The starting design is a 124-residue nanobody that sits against a helical surface of its target, a bacterial protein containing a transcriptional coactivator p15 (PC4) C-terminal domain.

Target sequence: MAESQEFKPLAMVGTLSTSDTSELRFYVDEYRGYPYASIRTFVSRENYSGPTKAGITMNPEVLTKVIETLEQLPPEPQASEDQELARIPRKTGLELVVRITLYRDSTGVDMREWVDDGTYKGWSKRGVRIPYGDLKKSLEYLAEMLALLREKSKSARAGTAPQAKPAASPEKKPRGRKASGEAPSEKAG

Starting nanobody: EVQLVESGGGVVQPGRSLRLSCAASGFLVFLYSMHWVRQAPGKGLEWIGNIFVKGETSYNPSLKSLVTISRDDSTNTLYLQMNSLRAEDTAIYYCAKAREIASESPDIGDLDYWGKGTLVTVSS

Predicted starting complex, target first:
Amino acid sequence: MAESQEFKPLAMVGTLSTSDTSELRFYVDEYRGYPYASIRTFVSRENYSGPTKAGITMNPEVLTKVIETLEQLPPEPQASEDQELARIPRKTGLELVVRITLYRDSTGVDMREWVDDGTYKGWSKRGVRIPYGDLKKSLEYLAEMLALLREKSKSARAGTAPQAKPAASPEKKPRGRKASGEAPSEKAG
Amino acid sequence: EVQLVESGGGVVQPGRSLRLSCAASGFLVFLYSMHWVRQAPGKGLEWIGNIFVKGETSYNPSLKSLVTISRDDSTNTLYLQMNSLRAEDTAIYYCAKAREIASESPDIGDLDYWGKGTLVTVSS
């Protein structure tokens, strides 16, 4: 009755199936005017359909670092053991940890919060694992979420339309010259 | 290490078509806005167009009917198709990468890595 109406993100970007009854959802949502990218496990069972606690949220800075980390991975898995790729600070006592994990014959990318807040030190339940075979699709979704976060942050603050593209002859940032359709000013200056 | 290597240039007769390639390494082309820019002899830089992360393209209005930008994510390669070439299309053609992942602004000042270019000469 209320499942679809209760889940109303700002933008739904894509999904990855994890089982017959579960999937990862990649979406952008908002809390108190701050847009977030989210990856979260949703289940569809006879007595419950909806989100679980297994998920992460990312602001643009964190999302950028996740994409940069995963971008460097080879298209086919090469790791022979679990491998930490990055620890991305969220705030004091909280890090998002990106790892390659091997579980039986399955290589995956695990993104999970690590807590060290003075009363607890250890893994959080906030995390997701993406099969390595879905890495390219996940990167596509992550990049789309980043573009949406930038668009919605500008719209929320300024209340204006998304930034327009230049029509012609935009300025250049060259290694040995300056743009604007004239001779490089760096070599002349 | 980020590298961009253009190829496919050379001497071509007016009216013909030519396809340039830009092989990328050190980053994934589908995560960035990718651009083509050219410089005719003795002239400044002229932006040709770009392809955004989602695959949409934008072009310099004066070149729009003559060029098409595409990419092949599986080979990490950017392409520029040019048709009905004219003598004034003689130039060094560069591919370039926007600095920020998923940038929606095709500002040429935001391009942080450039190839060395490939020369296209349109001559009868």

Numbering runs sequentially along each chain, not by an antibody scheme. In the binder's CDR1, F30 and L31 cover a patch around target I67 and L139, while Y32 hydrogen-bonds to target E71. In CDR3, I101 rests against target I67 and L146, and E100 pairs with target R150. Binder K54 and D73 form salt bridges with target E144 and K136, respectively. All structures and binding outcomes here are computed, and none has been tested by experiment.

We begin with E104->L in CDR3. This glutamate lies against target A147, close to the like charge of E151. Is the mutant an improvement over its parent, the starting design?

Result: Yes, a large predicted improvement, and it becomes the parent. Leucine lies against target R150 and E151. The pose shifts, bringing binder V53, K54 and A102 onto target A143, A147 and L146, respectively, while the salt bridges to target E144 and K136 break. The change probably removes a repulsion and offers a nonpolar surface to the carbon stems of two charged side chains.

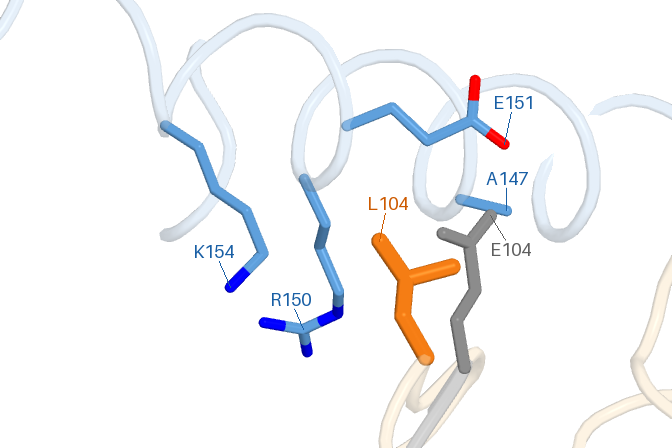
E104->L beside target A147, R150, E151 and K154, with the old side chain gray, the new one orange and target residues blue. Dashes in these pictures mark polar contacts in a single prediction; a bond that most other predictions lack is treated as absent in the text.

Now take F30->S + S103->D. Binder F30 covers target K136, L139 and E140, while S103 only grazes target R150. How does this mutant compare with the parent in affinity?

Result: Its predicted affinity falls far short, and no reliable pose emerges. Serine may leave a nonpolar patch uncovered, or aspartate may be unwelcome in CDR3, but this pair cannot separate the two.

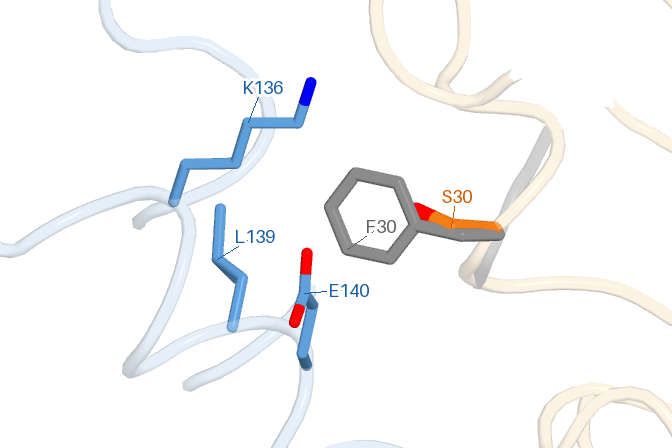
F30->S laid onto the parent's pose, with target K136, L139 and E140.

Consider E100->Y + I101->Y. Binder E100 forms a salt bridge with target R150, and I101 touches target I67, E68 and L146 while its backbone hydrogen-bonds to that same arginine. How do two tyrosines alter the interaction?

Result: The modelled interaction is diminished. Y100 leans on target R150 without a salt bridge, and Y101 keeps isoleucine's three packing partners but trades the backbone bond for a hydrogen bond to target E71. In the shifted pose, the salt bridges to target E144 and K136 return, yet binder L31 loses target I67 and binder Y32 loses target E71. The bulkier CDR3 may be prying CDR1 out of place.

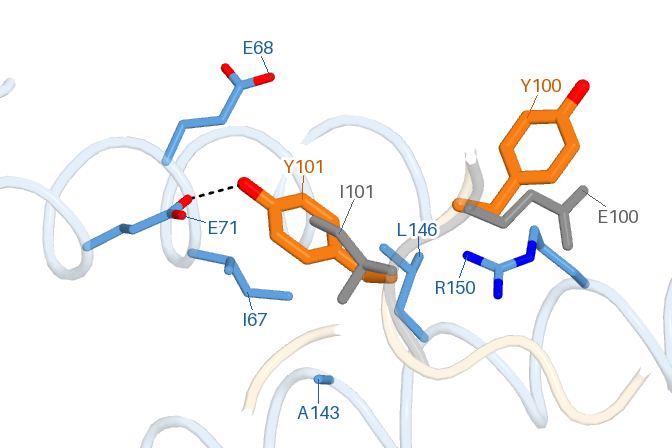
E100->Y + I101->Y with target I67, E68, E71, A143, L146 and R150, the parent laid onto the new pose.

In CDR1, try F27->M + L31->Y. Binder F27 just brushes target E71, whereas L31 nestles among target I67, E71 and L139. True or false: the mutant no longer binds as well as the parent?

Result: True, it is predicted to bind far less well, with no dependable placement on the target. Tyrosine may be too large for leucine's niche, though the change at 27 could also contribute.

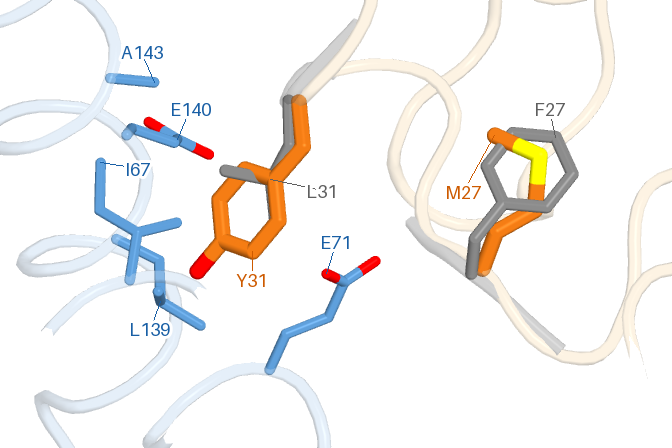
F27->M + L31->Y laid onto the parent's pose, with target I67, E71, L139, E140 and A143.

With I101->P, we replace the isoleucine whose side chain meets target I67, E68 and L146 and whose backbone bonds to target R150. Is proline an improvement?

Result: No, it is a large predicted step backward, and the pose becomes uncertain. Proline reaches less far and restricts the backbone, so it probably disturbs both the packing and the loop shape behind the hydrogen bond.

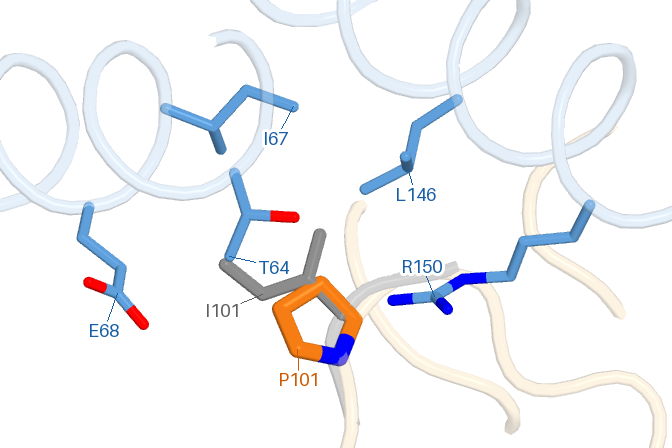
I101->P laid onto the parent's pose, with target T64, I67, E68, L146 and R150.

Next comes L31->T + I101->Q. Both original residues touch target I67, with L31 also reaching target E71 and L139, and I101 target E68, L146 and R150. How would you expect the affinity to compare with the parent's?

Result: It is computed to fall far short, leaving no trustworthy pose. Two polar side chains probably make a poor cover for this hydrophobic patch, although neither can be blamed individually.

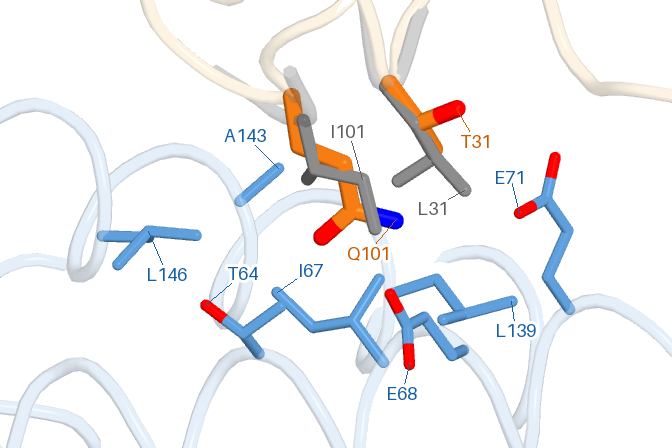
L31->T + I101->Q laid onto the parent's pose, with target T64, I67, E68, E71, L139, A143 and L146.

Here is S103->D by itself. The serine makes only glancing contact with the positively charged target R150. What does aspartate do to the interaction?

Result: The predicted interaction is greatly diminished, with no convincing pose. This change alone could account for the loss with F30->S + S103->D, so the effect of F30->S stays unknown. Serine's faint contact does not explain the result. Perhaps aspartate is repelled by target E151, next to the arginine, or perhaps it reshapes the loop.

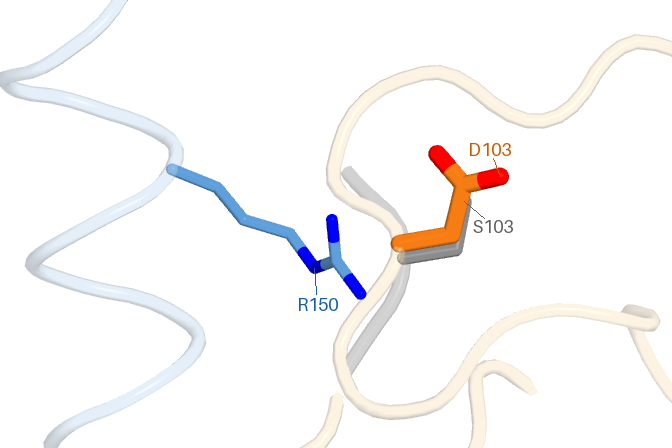
S103->D laid onto the parent's pose, with target R150.

Suppose we make only L31->H, exchanging the leucine that sits among target I67, E71 and L139. True or false: this mutant binds less well than the parent?

Result: True, predicted binding is far weaker, and the binder finds no well-defined position. Here the loss belongs to position 31 alone. A need for a nonpolar side chain of leucine's shape would explain it, and would also fit the pairs containing tyrosine and threonine.

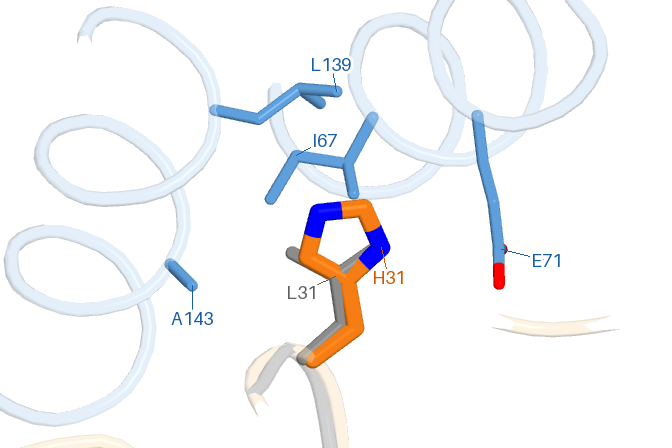
L31->H laid onto the parent's pose, with target I67, E71, L139 and A143.

E100->D keeps the charge but shortens the side chain that forms a salt bridge with target R150. Is it an improvement over the parent?

Result: No, it is predicted to be on par, and the parent stays. The pose shifts and aspartate scarcely reaches the arginine, which suggests that a full salt bridge here adds little.

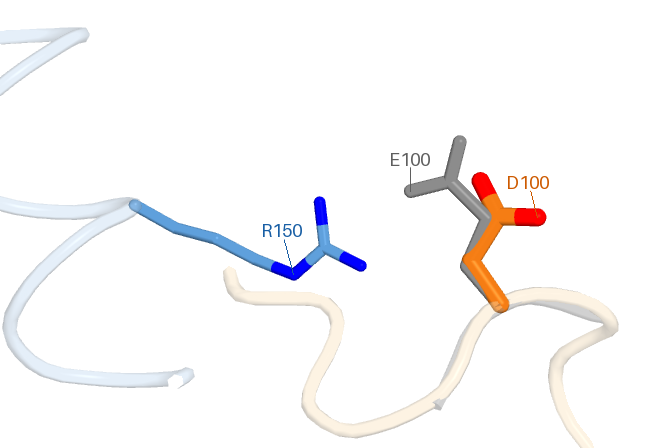
E100->D with target R150, the parent laid onto the new pose.

Turn to F30->W + A102->R. Binder F30 lies over target K136, L139 and E140. In the parent, A102 sits against target L146 and A147, with a backbone hydrogen bond to target R150. Where does this mutant's affinity stand?

Result: Far short of the parent's, by prediction, and without a credible pose. Arginine may not fit where alanine approaches the helix, and tryptophan may crowd its own site. Either could be responsible.

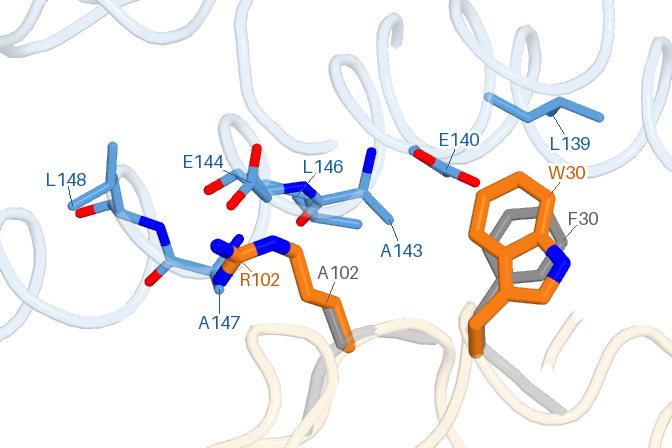
F30->W + A102->R laid onto the parent's pose, with target L139, E140, A143, E144, L146, A147 and L148.

Y32->E + A102->Y replaces the tyrosine that touches and hydrogen-bonds to target E71, along with the alanine beside target L146, A147 and R150. How is the interaction altered?

Result: The computed interaction is sharply diminished, and its geometry is unresolved. Glutamate would face a like charge at target E71, while a ring at 102 could collide with the helix. Both are plausible, but neither is isolated.

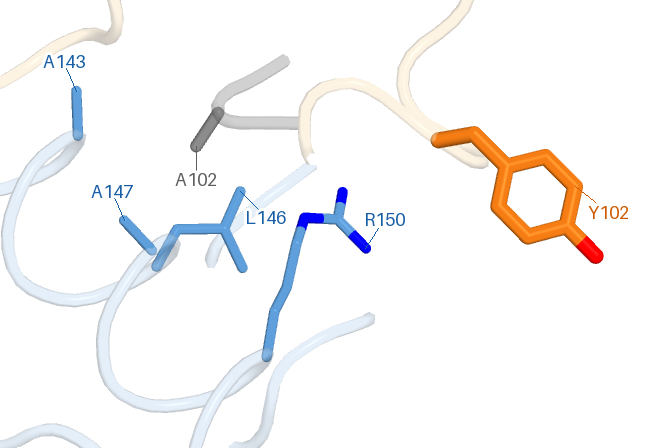
A102->Y laid onto the parent's pose, with target A143, L146, A147 and R150.

Now try I101->M, one hydrophobic residue for another, where the binder meets target I67, E68, L146 and R150. True or false: the mutant no longer matches the parent?

Result: True, it is expected to bind much less well. Methionine keeps target I67 and E68 and the backbone bond to R150, but loses L146. As the pose shifts, binder Y32 also parts from target E71. Together with the other replacements at 101, this suggests that isoleucine's branched shape matters beyond its hydrophobicity.

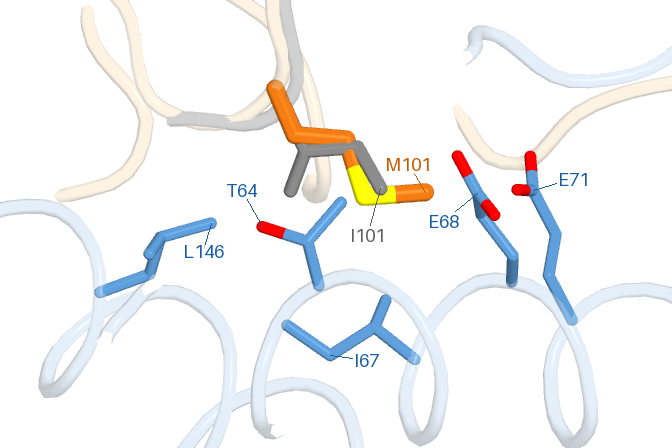
I101->M with target T64, I67, E68, E71 and L146, the parent laid onto the new pose.

V29->I + G109->A alters one residue in CDR1 and one in CDR3, neither in steady contact with the target. Is this an improvement over the parent?

Result: Yes, a predicted improvement, and both changes join E104->L in the new parent. The pose shifts, but neither new residue holds on to the target, so contacts do not explain the gain. Isoleucine might fill space within the binder, or alanine might stiffen CDR3.

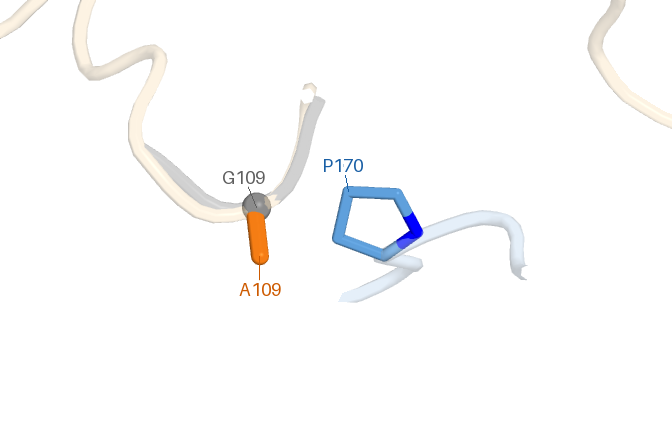
G109->A with target P170, the parent laid onto the new pose.

Consider Y32->H + Y113->R. Binder Y32 rests on target E71 and hydrogen-bonds to it, while Y113 touches K178 near the target's C terminus. How does the mutant compare with the parent in affinity?

Result: It is predicted to fall short, so the parent stays. In a different pose, histidine keeps the hydrogen bond but loses the packing, and arginine makes no lasting contact. The loss of either tyrosine's packing could be the cause.

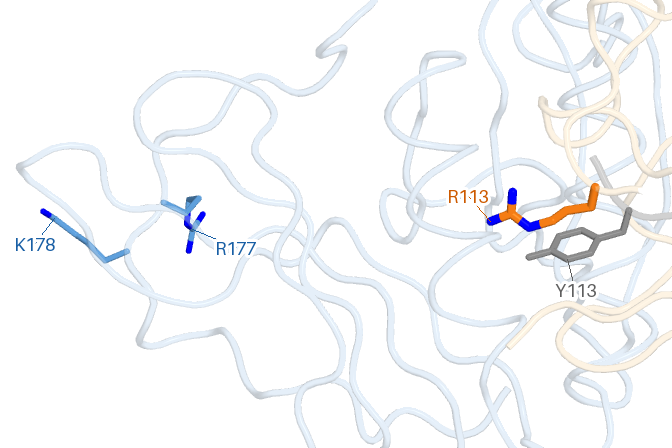
Y113->R with target R177 and K178.

P106->T replaces a CDR3 proline that has no consistent contact with the target. How does it alter the interaction?

Result: The predicted interaction is greatly enhanced, and the change is kept. The pose shifts, yet threonine has no stable target contact either, so the cause appears indirect. Releasing proline's backbone constraint may let the neighbouring CDR3 residues settle better.

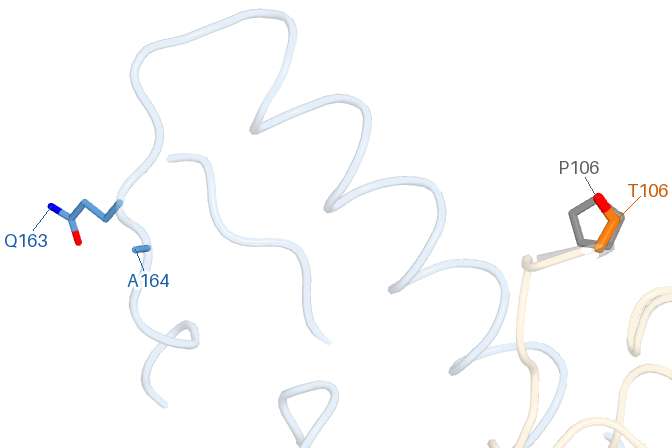
P106->T with target Q163 and A164.

This last mutant is the best design overall. It carries V29->I + E104->L + P106->T + G109->A, has a confidently modelled interface, and is predicted to bind far better than the start.

Final nanobody: EVQLVESGGGVVQPGRSLRLSCAASGFLIFLYSMHWVRQAPGKGLEWIGNIFVKGETSYNPSLKSLVTISRDDSTNTLYLQMNSLRAEDTAIYYCAKAREIASLSTDIADLDYWGKGTLVTVSS

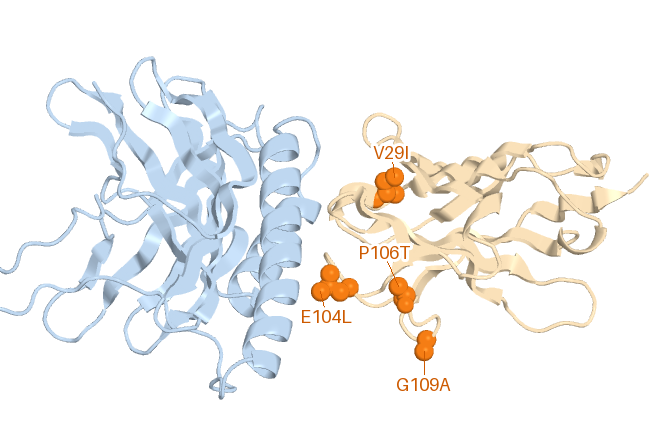
The whole final complex, with the target pale blue, the binder pale orange and the side chains that differ from the start as orange spheres.

What, then, does this target want? The predictions favor branched hydrophobic side chains, leucine at binder position 31 and isoleucine at 101, over target I67, L139 and L146. Around them, the best design keeps F30 across target K136, L139 and E140, Y32 bonded to target E71, and a small A102 against target L146 and A147, though these three are only ever changed in pairs. The backbones at 101 and 102 hold target R150, while either acidic residue serves at 100. In CDR2, V53 meets target A143, and K54 now pairs with target E151.

At the edge, the predictions favor nonpolar leucine over glutamate at 104, beside target E151. They also favor loop changes without direct contacts: threonine at 106, and isoleucine at 29 together with alanine at 109. They disfavor aspartate at 103, polar replacements at 31 and differently shaped side chains at 101, even hydrophobic ones. With less certainty, they also argue against bulk at 102 and against changes that loosen the hold of binder Y32 on target E71.